# Mutating a minibinder against a group I intron endonuclease

The starting design is a helical minibinder of 70 residues, which lays its second and third helices against a group I intron endonuclease from Bacillota. No experiment stands behind what follows: the structures and binding outcomes are all predictions.

Target: MDRHKELKTLYKQMSFPIGIFQIKNQVNGKTFIGSSKNLNSVFNRHRFQLKMNSHKNKNLQEEWNQYGPEAYSFDILETLKTDDIATENLPDVLASLEEKWLNSLKPYNEHGYNPPPKAKEDSRVS

Starting binder: PSLPELVEAVKEAAGSPAEVEKAMKRLMNEIRRRGNDKLFDQVMPVIDEYYQTGMVDVLIRNLQELVAAQ

In silico complex, binder last:
Amino acid sequence: MDRHKELKTLYKQMSFPIGIFQIKNQVNGKTFIGSSKNLNSVFNRHRFQLKMNSHKNKNLQEEWNQYGPEAYSFDILETLKTDDIATENLPDVLASLEEKWLNSLKPYNEHGYNPPPKAKEDSRVS
Amino acid sequence: PSLPELVEAVKEAAGSPAEVEKAMKRLMNEIRRRGNDKLFDQVMPVIDEYYQTGMVDVLIRNLQELVAAQ
Repeated sequence: MDRHKELKTLYKQMSFPIGIFQIKNQVNGKTFIGSSKNLNSVFNRHRFQLKMNSHKNKNLQEEWNQYGPEAYSFDILETLKTDDIATENLPDVLASLEEKWLNSLKPYNEHGYNPPPKAKEDSRVS
Repeated sequence: PSLPELVEAVKEAAGSPAEVEKAMKRLMNEIRRRGNDKLFDQVMPVIDEYYQTGMVDVLIRNLQELVAAQ
């Protein structure tokens, strides 16, 4: 594989749509919010994890098994416009965008599958 | 089938994303059937990276290395 083809491949991967996605249980309304540097494949990646009973989010995995794949919708909530963002700032901008959607939807507990925000660990008390 | 044969099936499927997914599923199901939870947990991040990057050659090399270490 020559270097020009390798560089062109890396460049095209950097151009993947980046943004915020939602996996929603249409039966009970619970949602899971995440961010991805590759929105083109993020749903197939999560479906593979869920089909293998190996998703890191145990509550989402359990309800996927209970309600079945047909209960869930997969949606892009927002695509990040990267033309105005320096590459070194992209992780911070994406994290801020994810925080916006988390604050808006609050997908915790009875409302969703995201782990609730926790206070910083207090080693003197816990 | 042996784990090296299942990885070879992923390599043979490399021209078709749908066939790669089928071969990865067969591989992961066999690892689970053998009860090799450690290998299962080592392979899943490699598959996740493949979905994120689309780099099937990297997928194949990583799978070959993990299976050869068995």

The site is a target helix carrying N44, R45, F48, Q49, K51 and M52, flanked by loops with N38, S41 and S54. From binder helix 2, E21, M24 and M28 touch target F48, while K25 and M28 touch target M52, whose backbone accepts a hydrogen bond from binder R32. From helix 3, binder F40 meets target S54, and binder M44, I47 and Y51 surround target F48. Binder D48 hydrogen-bonds to target Q49, and the backbones of binder Y51 and Q52 bond to target S41 and N38, respectively.

Each mutation is made in the binder and judged against the baseline, the best design so far.

## Y51E

Y51E scores below the baseline. The tyrosine lies across target N44, R45 and F48, whereas glutamate keeps only F48 and loses the backbone bond to S41. The binder shifts, and its R32 lets go of the target M52 backbone. A broad ring probably supports the original pose better than a slender, charged side chain.

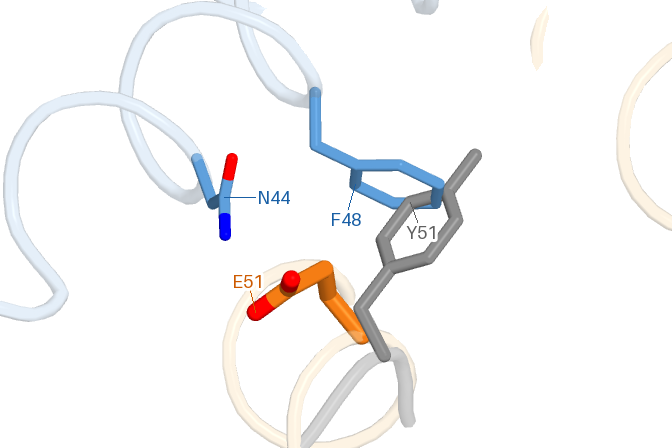
Y51E near target N44 and F48, with the old binder laid onto the new pose, the old side chain in gray, the new one in orange and target residues in blue. These views use one predicted model apiece and draw its polar contacts as dashes; only those that persist from model to model count as bonds in the text.

## F40L

The predicted effect of F40L is strongly negative. Phenylalanine rests against target S54, but leucine makes no lasting contact, perhaps for lack of reach. Elsewhere, binder M44 loses target Q49, and binder K25 comes close to the similarly positive target K51.

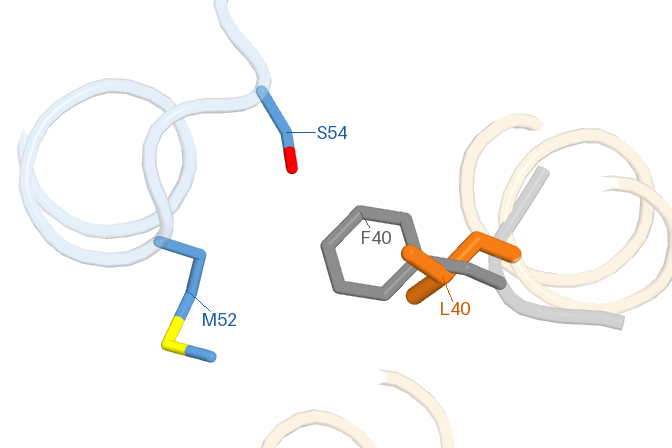
F40L with target M52 and S54.

## D48E

D48E is expected to reduce affinity. Glutamate keeps the hydrogen bond to target Q49 but gives up aspartate's packing against R45. Binder F40 and M44 lose target S54 and Q49, respectively, and binder K25 again approaches target K51. The charge is unchanged, so the extra methylene seems to disturb the fit.

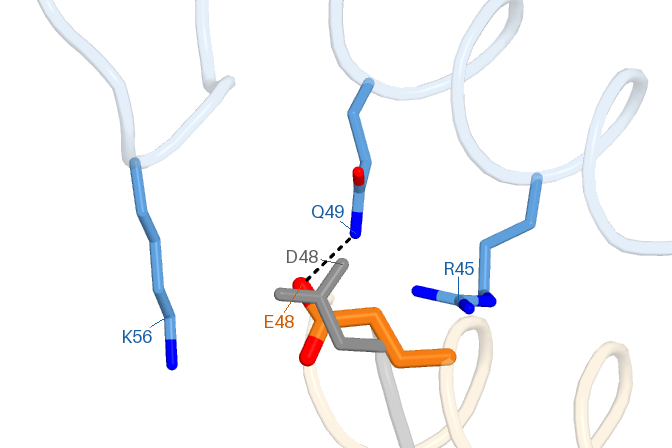
D48E with target R45, Q49 and K56.

## F40Y/D57V

F40Y/D57V scores far below the baseline. No reliable binding mode emerges, so there are no new contacts to read. Tyrosine adds a hydroxyl to the ring that meets target S54, while valine replaces a helix 4 aspartate outside the interface. Either could be responsible.

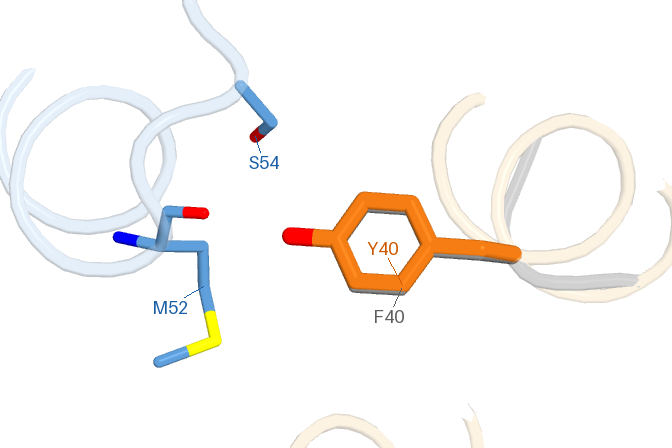
F40Y near target M52 and S54, with the mutant laid onto the baseline pose.

## F40M/Y51N

For F40M/Y51N, the predicted effect is negative. Methionine still reaches target S54, but asparagine retains only F48 among the tyrosine's partners. The binder slides, gaining contacts with target N53 and losing the bond to the target M52 backbone. The resemblance to Y51E suggests that losing the ring contributes, although the two mutations are not separated.

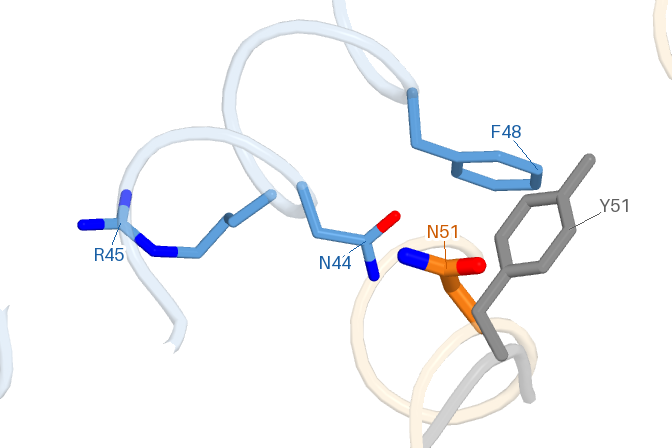
Y51N near target N44, R45 and F48, with the old binder laid onto the new pose.

## E21L/Y51F

E21L/Y51F is expected to reduce affinity sharply. Both original residues touch target F48, and the mutant cannot be placed with confidence. Removing a charge and a hydroxyl might seem to suit an aromatic neighbor, but added hydrophobicity is apparently not enough. The cost cannot be assigned to either mutation.

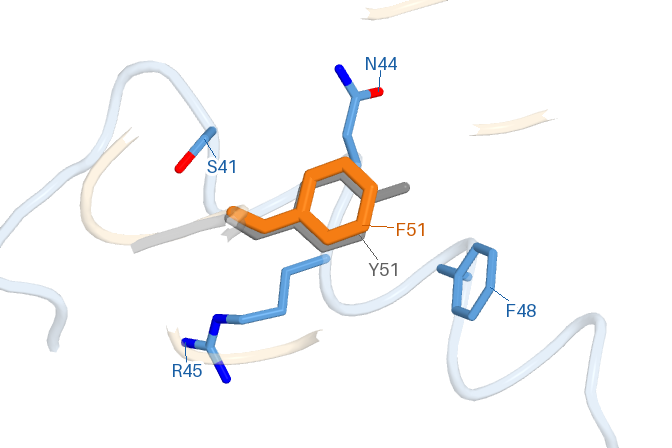
Y51F near target S41, N44, R45 and F48, with the mutant laid onto the baseline pose.

## M28I

M28I falls far below the baseline. Methionine spans target F48 and M52, while isoleucine touches only M52; binder M44 also loses target Q49. A long, flexible side chain can presumably bridge the two hydrophobic residues where a shorter, beta-branched one cannot.

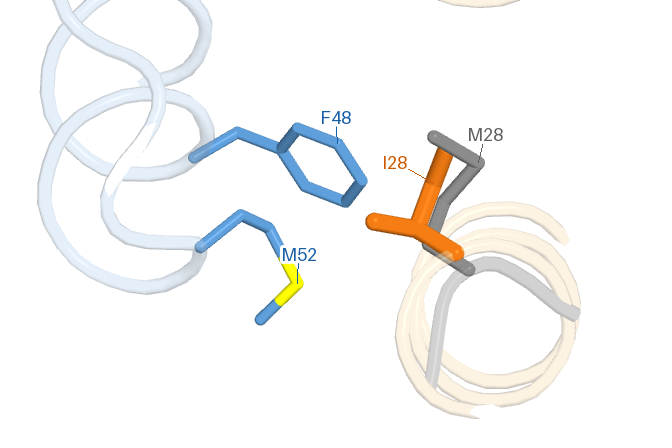
M28I with target F48 and M52.

## F40W

F40W has a large negative predicted effect. Tryptophan keeps target S54 and adds M52, but target Q49 loses both its packing with binder M44 and its hydrogen bond with binder D48. The larger ring may gain local contact at the expense of the fit farther along helix 3.

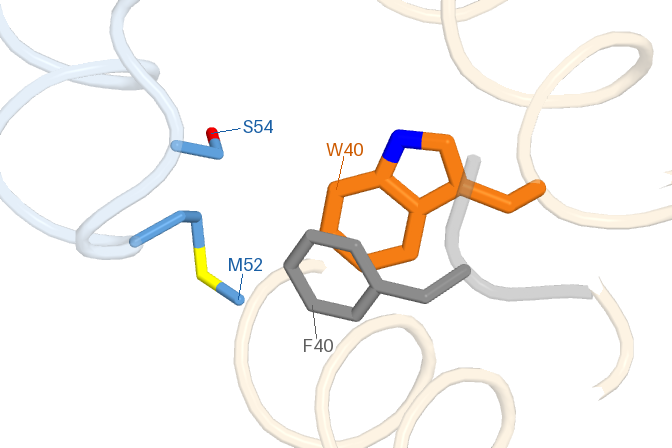
F40W with target M52 and S54.

## K25Q/F40L

K25Q/F40L scores about level with the baseline and is not kept. Leucine only grazes target S54, but glutamine packs against target F48, K51 and M52, where lysine touches just M52. Binder R32 gains a hydrogen bond to target S54, while binder M44 loses target F48 and Q49. Since F40L alone is so costly, K25Q appears to compensate, plausibly by removing a positive charge near target K51.

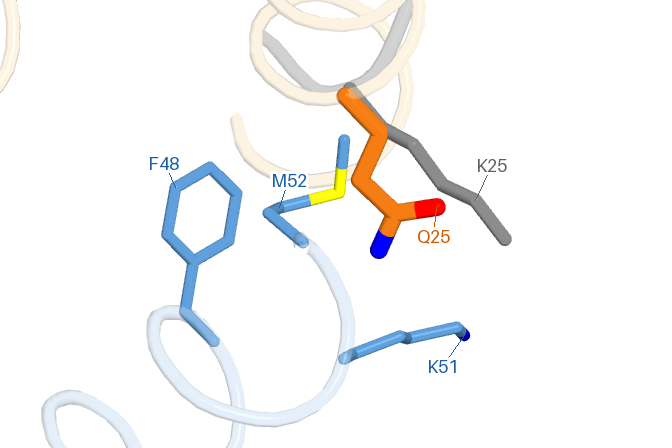
K25Q with target F48, K51 and M52.

## E21H

E21H is expected to weaken binding greatly. The glutamate packs against target F48, and with histidine the complex has no dependable pose. Losing a negative charge near a lysine-bearing target surface could matter, but the contacts do not explain so large an effect.

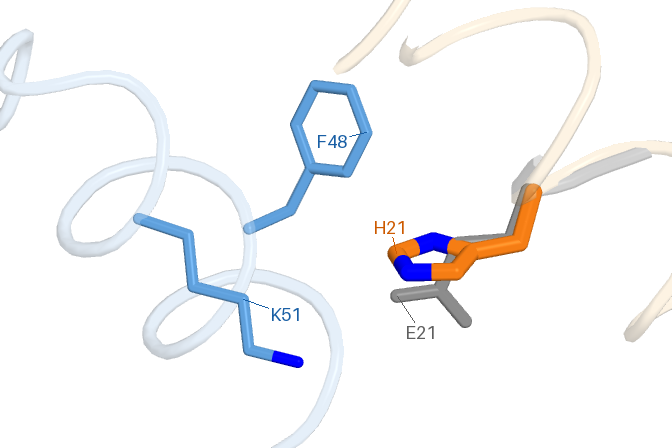
E21H near target F48 and K51, with the mutant laid onto the baseline pose.

## E21S/Y51F

E21S/Y51F also scores far below the baseline. Serine shortens a side chain that reaches target F48, phenylalanine removes the hydroxyl from a ring resting on the same residue, and the pose is again uncertain. Given E21H, losing the glutamate may be enough, so the effect of Y51F alone remains unknown.

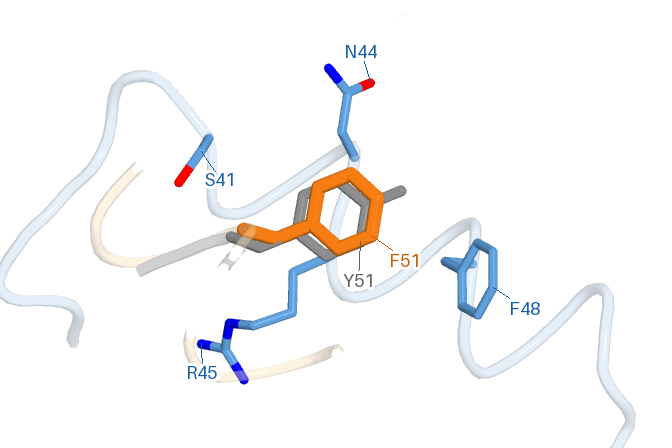
Y51F near target S41, N44, R45 and F48, with the E21S/Y51F mutant laid onto the baseline pose.

## R32K/Q52R

R32K/Q52R is expected to enhance affinity and becomes the baseline. Lysine preserves the hydrogen bond to the target M52 backbone. Arginine keeps glutamine's backbone bond to target N38 and its packing against R45, despite bringing like charges together, while binder D48 stops packing against that target arginine. These changes do not explain the gain, and neither mutation can be credited alone.

In this baseline, binder K25 sits close to target K51, and the backbone of binder Y51 bonds to both target N38 and S41.

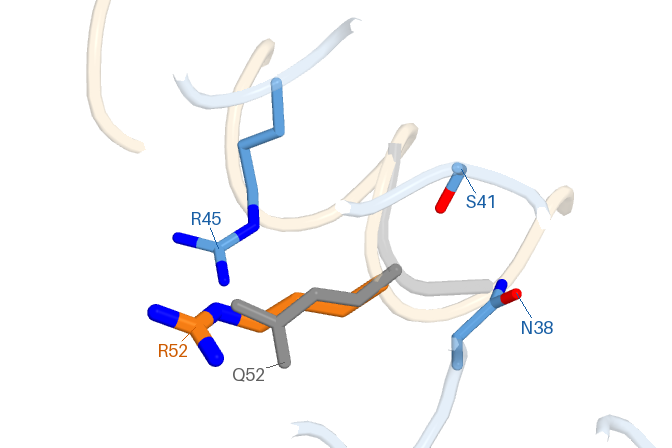
Q52R with target N38, S41 and R45.

## M24W/K25W

The predicted effect of M24W/K25W is strongly negative. It replaces a methionine resting on target F48 and the lysine beside target K51, and no convincing complex results. Two adjacent indole rings may crowd this face of helix 2, outweighing any relief of charge repulsion, though either alone might be the problem.

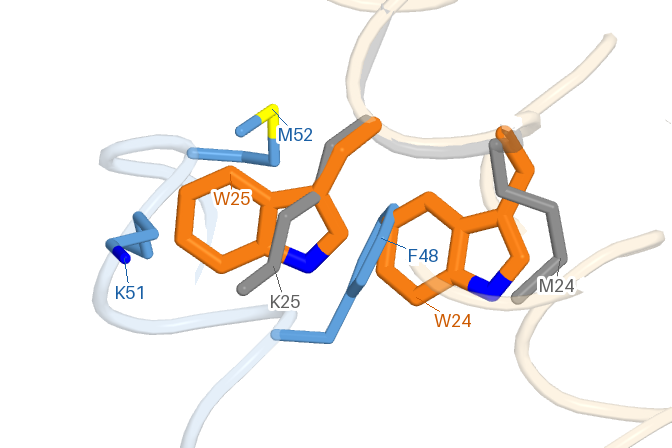
M24W/K25W near target F48, K51 and M52, with the mutant laid onto the baseline pose.

## Y51I

Y51I scores far below the baseline. Without the tyrosine that covers target N44, R45 and F48, the binder finds no trustworthy placement. Isoleucine is hydrophobic but compact and branched, so together with Y51E this suggests that the site needs the reach and flat surface of the ring.

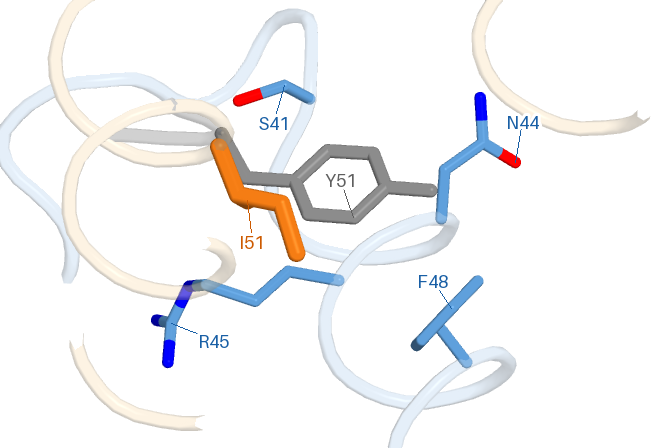
Y51I near target S41, N44, R45 and F48, with the mutant laid onto the baseline pose.

## I47E/R52K

I47E/R52K is expected to lower affinity substantially, and its pose is unresolved. Glutamate puts a charge where isoleucine packs against target F48, while lysine keeps the positive charge beside target R45. Burying a carboxylate against the phenyl ring is the likelier problem, but that is an inference from chemistry.

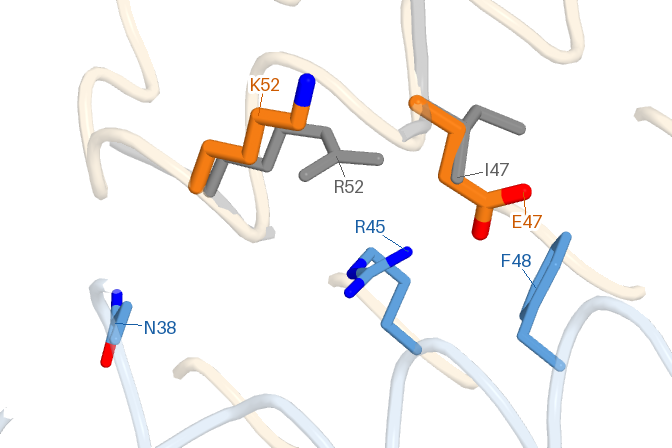
I47E/R52K near target N38, R45 and F48, with the mutant laid onto the baseline pose.

## K25E

K25E scores above the baseline and is carried forward. Lysine holds a positive charge close to target K51; glutamate removes that pairing and packs against target M52. No salt bridge is seen, so relief of repulsion and the added packing are the plausible reasons. That reading also fits the apparent compensation by neutral glutamine in K25Q/F40L.

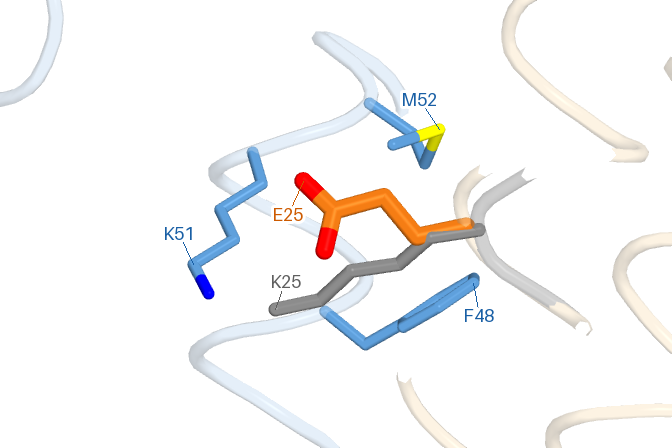
K25E with target F48, K51 and M52.

## A9G

A9G has an essentially neutral predicted effect, and the baseline keeps its alanine. Neither residue at this helix 1 position makes a steady target contact. Glycine generally destabilizes helices, but no clear cost appears here.

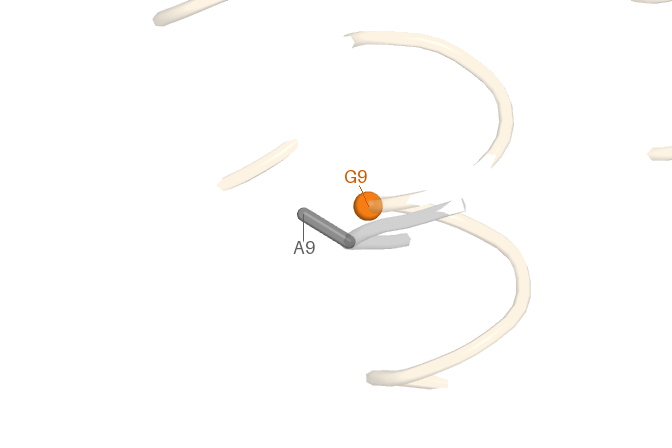
A9G, with no target residue close enough to be drawn.

## The resulting design

The best design carries K25E/R32K/Q52R. It scores far above the starting design, and its interface is predicted with confidence.

Final binder: PSLPELVEAVKEAAGSPAEVEKAMERLMNEIKRRGNDKLFDQVMPVIDEYYRTGMVDVLIRNLQELVAAQ

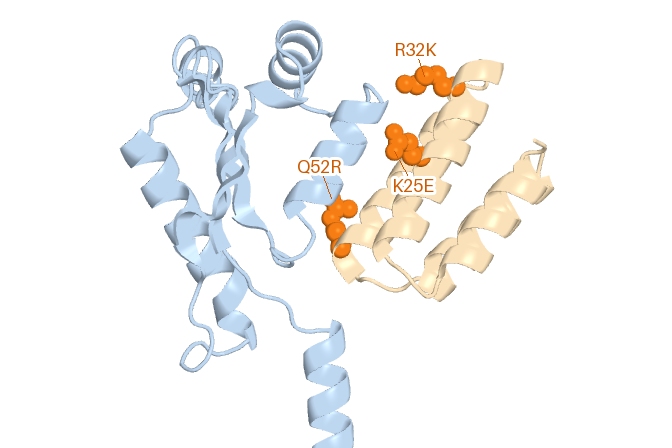
The whole final complex, with the target in pale blue, the binder in pale orange and side chains that differ from the start as orange spheres.

## What this target wants from a binder

The predictions favor a close hydrophobic fit around target F48 and M52, supplied by binder M24, M28, M44 and I47. Position 28 does better with flexible methionine than with isoleucine. Binder Y51 provides a broad ring across target N44, R45 and F48, and phenylalanine at binder position 40 fits against target M52 and S54 better than leucine or tryptophan.

Around this core, the favored polar arrangement has binder D48 bonding to target Q49, binder K32 to the target M52 backbone, and the backbones of binder Y51 and R52 to the loop carrying target N38 and S41. K32 and R52 are supported only as a pair. Binder position 25 prefers glutamate to lysine beside target K51. Binder E21 is worth keeping even without a steady contact in the final model, since every mutant lacking it scores far below its baseline.

The predictions argue against a positive charge facing target K51, lengthening binder D48, or removing the ring of binder Y51. On the weaker evidence of double mutants, they also disfavor paired tryptophans at binder positions 24 and 25 and a charge at binder position 47.